# Side-chain swaps in a nanobody against a Demerecviridae glutaredoxin

The site on this glutaredoxin, from unclassified Demerecviridae, poses a mixed chemical problem. Its helices display leucine, methionine and tyrosine among charged side chains, so a binder must cover nonpolar surface while leaving nearby charges paired or solvated.

Target sequence: MSYFILGFETGCKPCNQLKELCSKLVVPYTFINAKEAGNETGILLKKIVKELPDEEQVVPALFKKLDSGNFVLVGTGINRNSLYLMEHYA

Starting nanobody (VHH): EVQLVESGGGLVQPGRSLTLSCAASGFTQSTRAMGWYRQAPGKQRELVAAINRRITEYADSVKGRFTISRDNAKNSIYLQMNSLRPEDTALYYCAAYGSRSERAFFYWGQGTQVTVSS

This is the structural model for those sequences.
């Protein structure tokens, strides 16, 4: 199981907050820049976010990649994702 | 029933201090992390501060002025807000997950209003 963060590499304060939080908690992650065309993973994760209700289509989006290879959305935005990480990596 | 109850908000002048409190009850397991978030009129809710056993996390805009702390015995967190500014005016919410289960719900309190004005 591994984590992926979909966000903007520049101009996104909440994206930077989530990356910094992962570093402080020693939680490994792969960052996917949503503004790039990207590889198959980036295309898939962007599609998942685009299928959410409009108000939930925000970055950063946090995903778990399961051992099966499937992705599970943890949440979008800093509010839910920050407390999720803090609760699980105490 | 899970409850998060904030208190301590009020109207204060710039430069003054306030302490917010949040008491958590009704959780089947003690939460490991709790946090403070705020929402000003017309803005999105933003992280202010969060705490677990290992770290504290703060928004850049409040570093050096605000301090989060926790009393594990009371399952409560506090936010000491010093050097308050008009831009700190907001409804302040306490938040936590109900458990570490993958099906745990994310809980908000009702909020406590902080207004910083001359």
């Amino acid at each position: 199981m591994s984590y992926f963060i979909l966000g903007f590499e520049t101009g996104c304060k909440p994206c930077n907050q989530l990356k910094e939080l992962c570093s402080k908690l020693v939680v490994p992650y792969t960052f996917i820049n949503a503004k790039e065309a990207g590889n198959e993973t980036g295309i898939l994760l962007k599609k998942i976010v685009k299928e959410l209700p409009d108000e939930e289509q925000v970055v950063p989006a946090l995903f778990k990649k399961l051992d099966s290879g499937n992705f599970v959305l943890v949440g979008t935005g800093i509010n839910r994702n920050s407390l999720y990480l803090m609760e699980h990596y105490a | 029933e899970v409850q998060l109850v904030e208190s301590g908000g009020g109207l204060v002048q710039p430069g003054r201090s306030l302490t917010l409190s949040c008491a958590a009850s009704g959780f089947t397991q003690s939460t490991r992390a709790m946090g403070w978030y705020r929402q000003a009129p017309g803005k999105q809710r933003e992280l202010v501060a969060a705490i677990n056993r290992r770290i504290t996390e703060y928004a850049d805009s409040v570093k050096g002025r605000f301090t989060i702390s926790r009393d594990n015995a009371k399952n409560s967190i506090y936010l000491q807000m010093n050097s308050l500014r008009p831009e700190d005016t907001a409804l302040y919410y306490c938040a936590a997950y109900g458990s570490r289960s993958e099906r745990a719900f994310f809980y908000w309190g009702q909020g406590t209003q902080v207004t910083v004005s001359s």

All structures and binding effects described here are computed, not measured. Numbering is sequential along each chain. Each mutant is built on and compared with the current lead, initially the starting nanobody.

## N to L at position 52, S to Y at position 99

The L52/Y99 mutant is predicted to be strongly deleterious and cannot be placed reliably on the target. In CDR2, N52 hydrogen-bonds to the backbone of target M86, which a leucine side chain cannot do. Tyrosine might also crowd target E87, but the two effects cannot be separated.

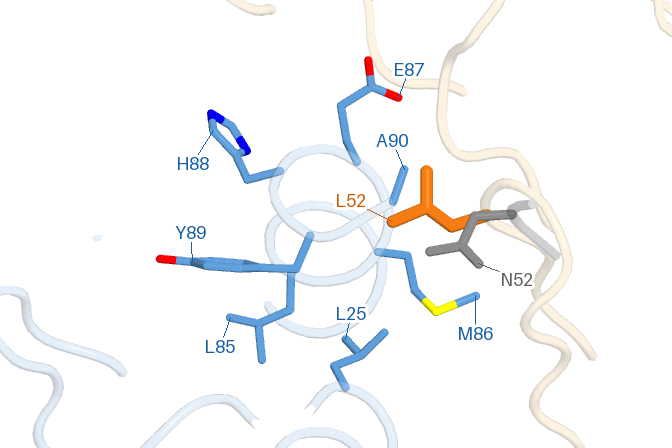
N (gray) to L (orange) at position 52, overlaid on the earlier pose, with target L25 and L85 through A90 in blue. In every panel, a dashed line is a polar contact in that particular model; the text follows the consensus of the predictions, so the two can differ.

## S to G at position 99

Glycine here is expected to enhance affinity, and this mutant becomes the current lead. Both residues only graze target E87, so direct contacts do not explain the gain. Glycine may let CDR3 adopt a more comfortable backbone conformation.

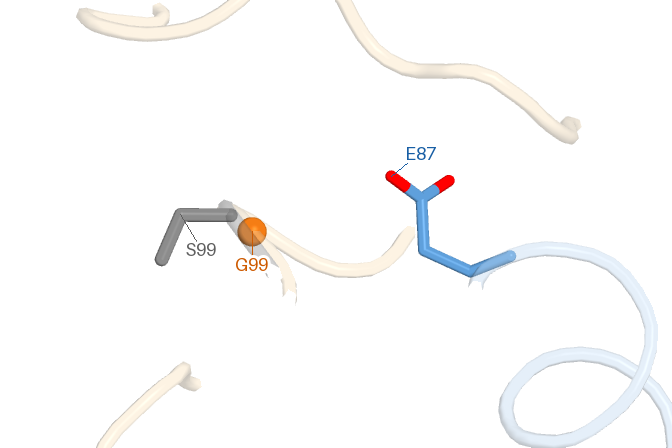
S to G at position 99, beside target E87.

## A to M at position 50, Y to I at position 97

Together, M50 and I97 are predicted to be neutral and are not kept. Methionine extends alanine's contact with target M86 to S82 and L83. Isoleucine retains target L83 and Y84 but gives up R80 and E87, so gains and losses may cancel.

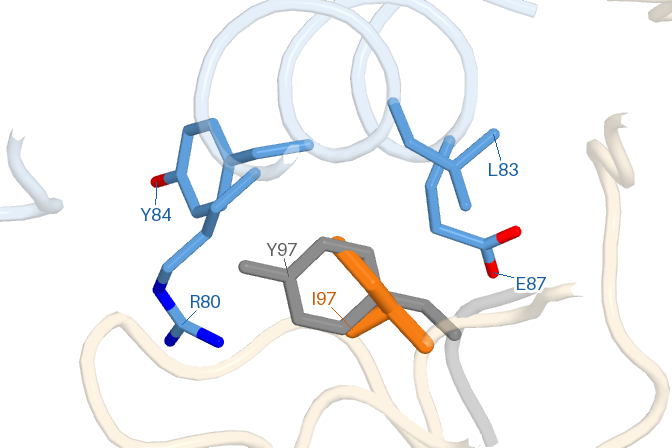
Y to I at position 97, with target R80, L83, Y84 and E87.

## M to V at position 34

The calculation disfavors valine here. This CDR1 position has only marginal contact with target L83 in either form. It usually faces the nanobody core, so poorer internal packing is a possible cause.

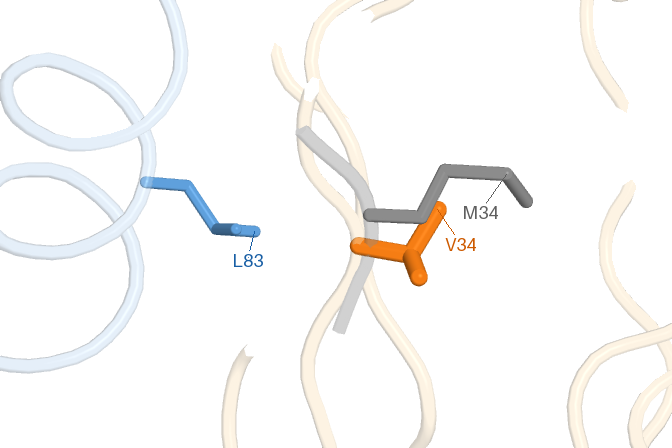
M to V at position 34, near target L83.

## E to H at position 57, Y to L at position 97

The H57/L97 mutant is predicted to be beneficial and becomes the current lead. Histidine gives up a salt bridge to target K24 but removes a like-charge approach to E20, resting against E20 and L21. Leucine keeps target R80, L83 and Y84 while releasing E87. Relieved repulsion, a better nonpolar fit or both could be responsible.

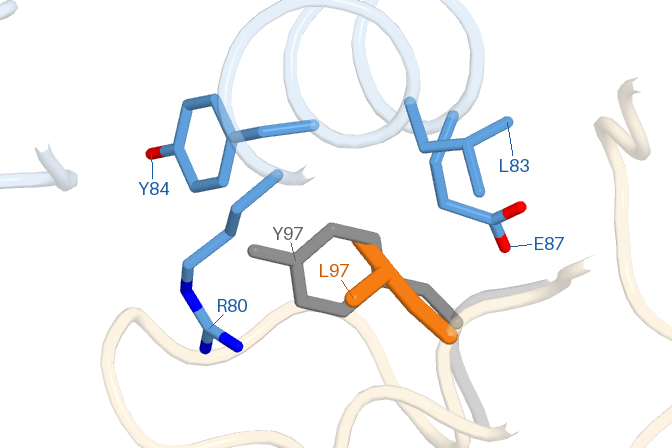
Y to L at position 97, with target R80, L83, Y84 and E87.

## R to L at position 54, A to K at position 95

L54 with K95 is expected to reduce affinity sharply, and no dependable pose emerges. In the current lead, R54 lies against target A90 and A95 just reaches target L83. Without a pose, the cause remains unresolved.

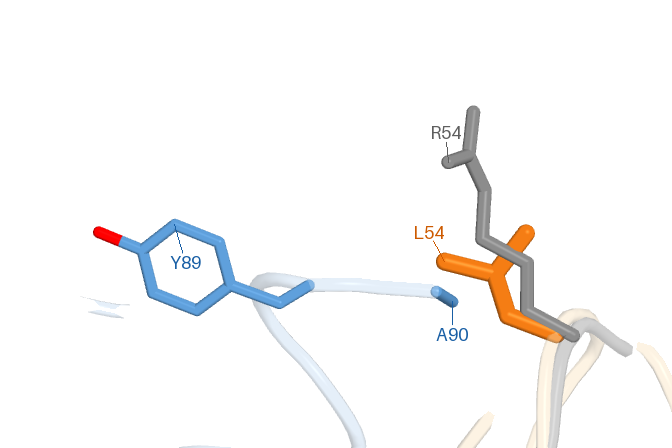
R to L at position 54, overlaid on the earlier pose beside target Y89 and A90.

## I to E at position 55

Glutamate here is predicted to be deleterious. I55 covers target K24, L25 and M86, whereas E55 retains only L25. A carboxylate probably suits this largely nonpolar patch poorly, despite the nearby lysine.

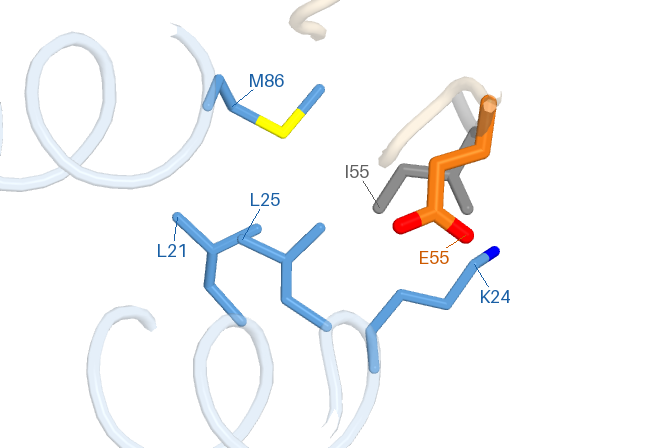
I to E at position 55, with target L21, K24, L25 and M86.

## R to Y at position 53

The Y53 mutant leaves predicted affinity essentially unchanged and is not adopted. Both side chains merely brush target A90, suggesting a tolerant position at the rim.

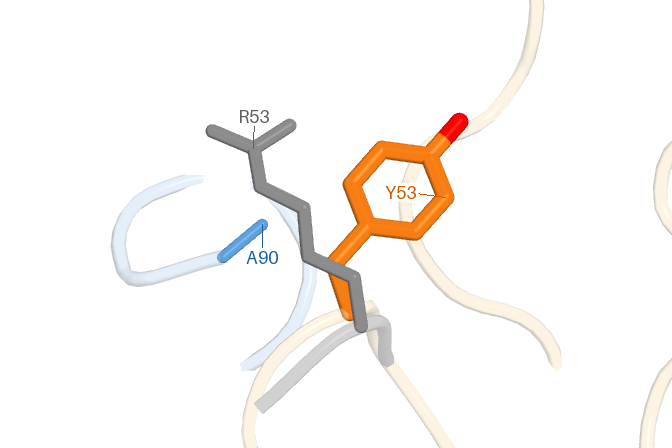
R to Y at position 53, near target A90.

## A to K at position 95, F to G at position 106

The K95/G106 mutant is disfavored by the calculation. Lysine adds packing against target L83 and a hydrogen bond to the N79 backbone, but glycine abandons the phenyl ring's contacts with target N79, R80 and L83. The lost cover may outweigh the new bond, although neither swap is tested alone.

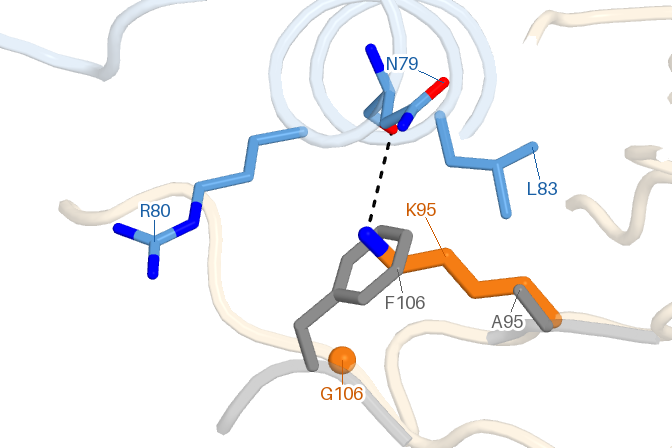
F to G at position 106 and A to K at position 95, with target N79, R80 and L83.

## I to M at position 55, G to R at position 99

Combining M55 and R99 is expected to reduce affinity greatly. Methionine keeps target K24 and L25 but loses M86. R99, like glycine, scarcely meets target E87, while neighboring binder R100 loses its packing on target E87 and H88 and its backbone hydrogen bond to H88. Either loop could account for the decline.

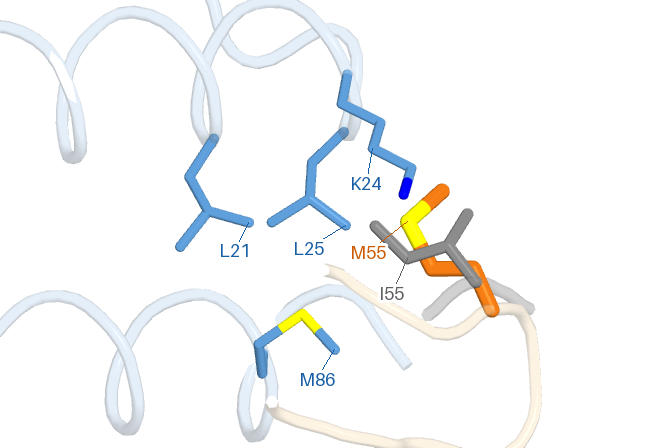
I to M at position 55, with target L21, K24, L25 and M86.

## G to H at position 99, R to H at position 100

The double histidine mutant is predicted to be deleterious. H99 gains a hydrogen bond to target E87, but H100 disengages, forfeiting arginine's salt bridge to E87 and contacts with H88. Binder E102 also loses its salt bridge to target K64. A mostly uncharged histidine seems a poor substitute for these ion pairs.

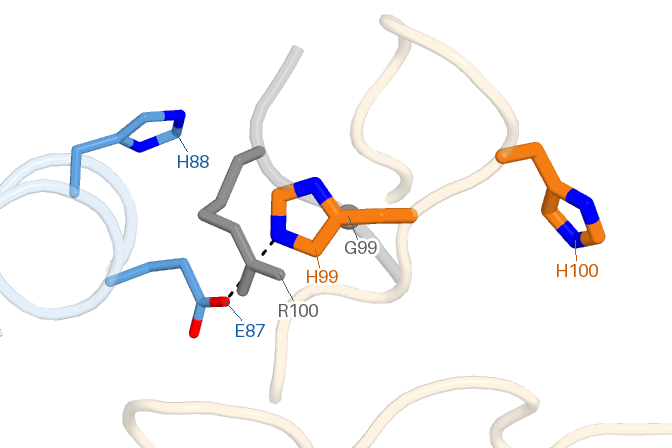
G to H at position 99 and R to H at position 100, near target E87 and H88, with the old binder overlaid on the new pose.

## R to K at position 32

Lysine is predicted to be neutral here and is not carried forward. It preserves the charge, the packing against target E87 and A90, and a hydrogen bond to E87 made through the binder backbone.

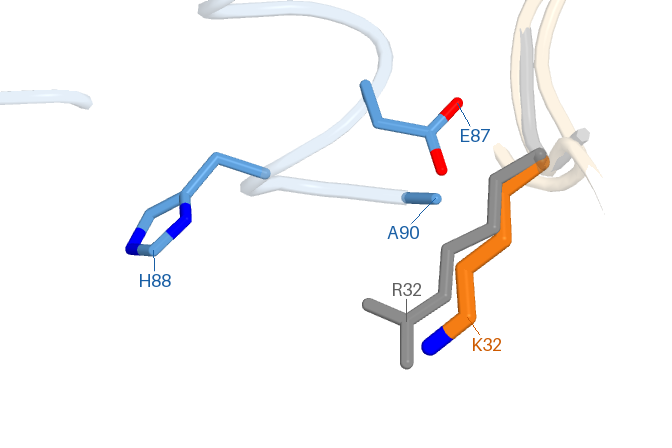
R to K at position 32, with target E87, H88 and A90.

## E to Q at position 102

The calculation is indifferent to glutamine, so E102 stays. The salt bridge to target K64 becomes a hydrogen bond and the backbone bond to target R80 persists, while contacts with V72, V74 and Y84 lapse. The negative charge therefore appears dispensable.

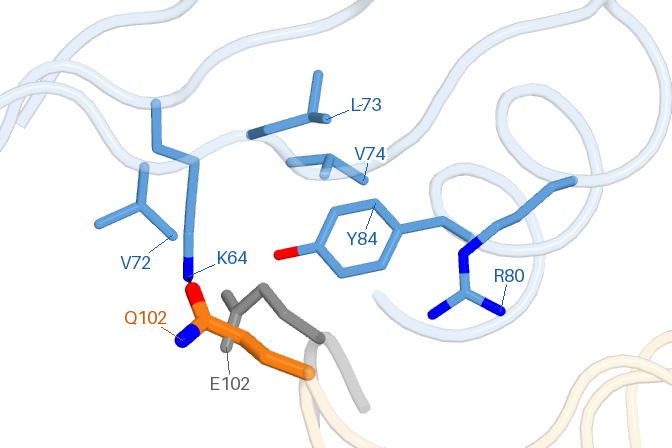
E to Q at position 102, with target K64, V72, L73, V74, R80 and Y84.

## I to F at position 51

Phenylalanine is favored by the calculation and joins the current lead. The contacts do not show why: either residue hardly reaches target M86, and binder R32 loses its hold on target E87 and A90. The ring may instead support CDR2 from within.

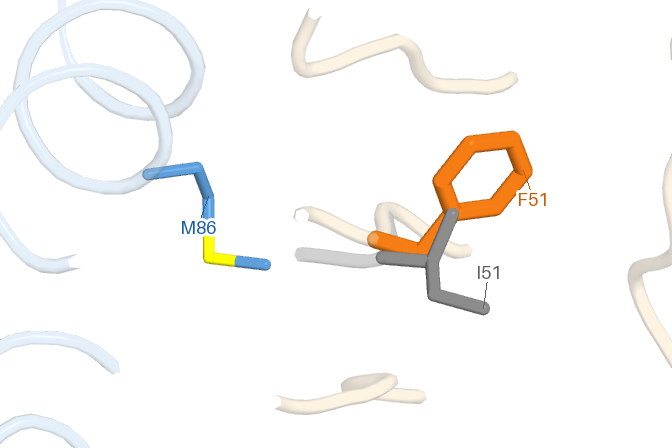
I to F at position 51, near target M86.

## G to L at position 35

Leucine here is predicted to be strongly deleterious. Where glycine only skims target L83, leucine presses against S82, L83 and M86. However, binder A33 and Y37 lose packing on target E87 and L83, respectively, suggesting that the added bulk wedges the surfaces apart.

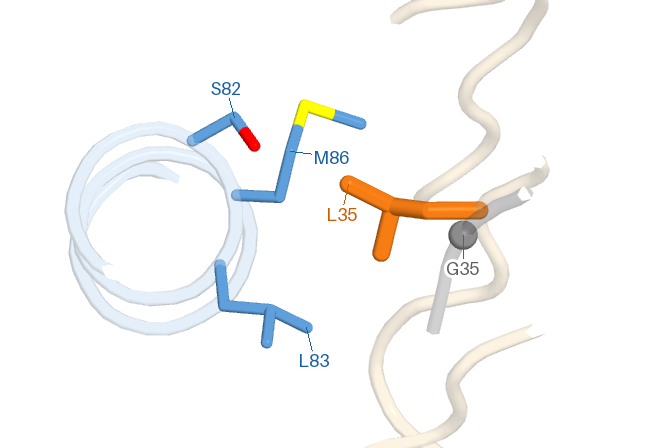
G to L at position 35, with target S82, L83 and M86.

## G to Y at position 35, F to R at position 51

The calculation heavily disfavors the Y35/R51 mutant. The nanobody adopts a different pose, with Y35 against target K24 and hydrogen-bonded to its backbone, and R51 making no lasting contact. Crowding at position 35 would fit the leucine result, though arginine may also disturb CDR2.

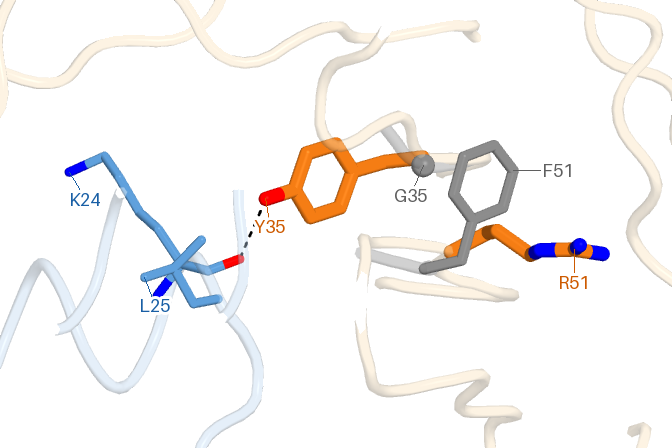
G to Y at position 35 and F to R at position 51, with target K24 and L25 and the old binder overlaid on the new pose.

## T to V at position 31, F to Y at position 106

V31 with Y106 is expected to reduce affinity severely. Valine loses threonine's faint contact with target E87, and tyrosine keeps target R80 and L83 but not N79. Binder A33 and A50 also release target E87 and M86, respectively. The disturbance thus spreads beyond two modest swaps, and either could cause it.

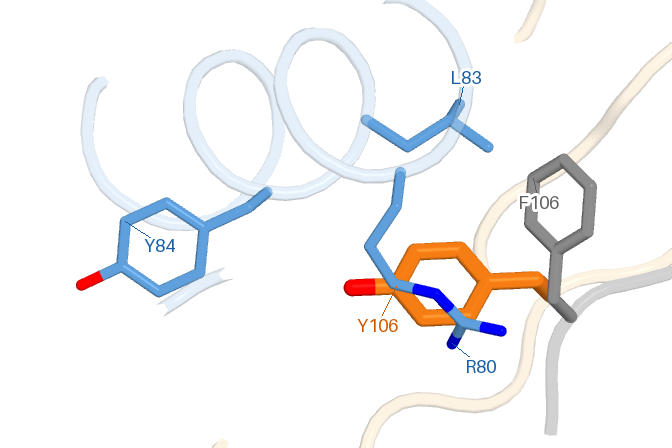
F to Y at position 106, with target R80, L83 and Y84 and the old binder overlaid on the new pose.

## H to Y at position 57

The Y57 mutant is predicted to be neutral and is not retained. Tyrosine keeps target L21 and trades packing on K24 for a hydrogen bond to E20, while binder A50 loses target M86. These changes appear to balance.

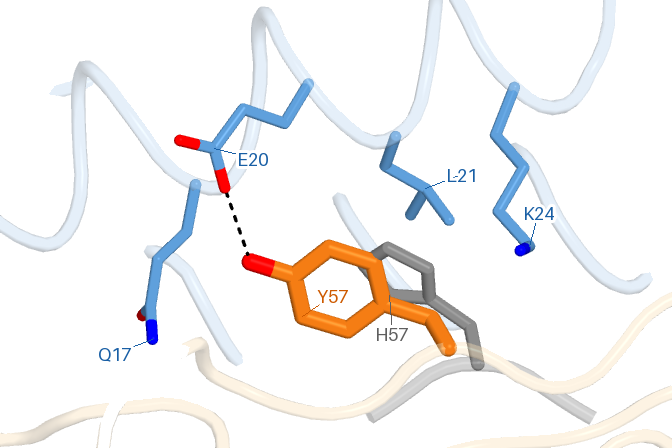
H to Y at position 57, with target Q17, E20, L21 and K24.

## The combined swaps

The best design carries I to F at position 51, E to H at position 57, Y to L at position 97 and S to G at position 99. The calculation strongly favors it over the start and models its interface with confidence.

Final sequence: EVQLVESGGGLVQPGRSLTLSCAASGFTQSTRAMGWYRQAPGKQRELVAAFNRRITHYADSVKGRFTISRDNAKNSIYLQMNSLRPEDTALYYCAALGGRSERAFFYWGQGTQVTVSS

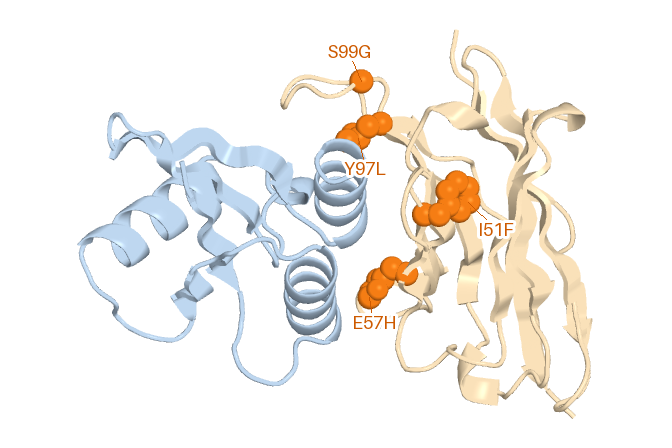
The final complex, with the target pale blue, the binder pale orange and side chains that differ from the start as orange spheres.

The predictions favor nonpolar cover for the target's helices: binder I55 on L25 and M86, L97 on L83 and Y84, and F106 on N79, R80 and L83. Polar binder residues surround this cover. Y37 hydrogen-bonds to target N79 and S82, N52 to the M86 backbone, and the A33 backbone to E87, while R100 engages target E87 and H88. Histidine or tyrosine serves at position 57, near target E20, and glutamate or glutamine at 102, facing target K64. Among positions with little direct contact, the calculation prefers glycine at 35 and 99, methionine at 34 and phenylalanine at 51.

The predictions argue against bulk at position 35, even when it adds contacts, and against a carboxylate at 55. Less certainly, because the evidence comes from paired swaps, they also discourage large residues at 99 and replacement of binder N52, R100 or F106.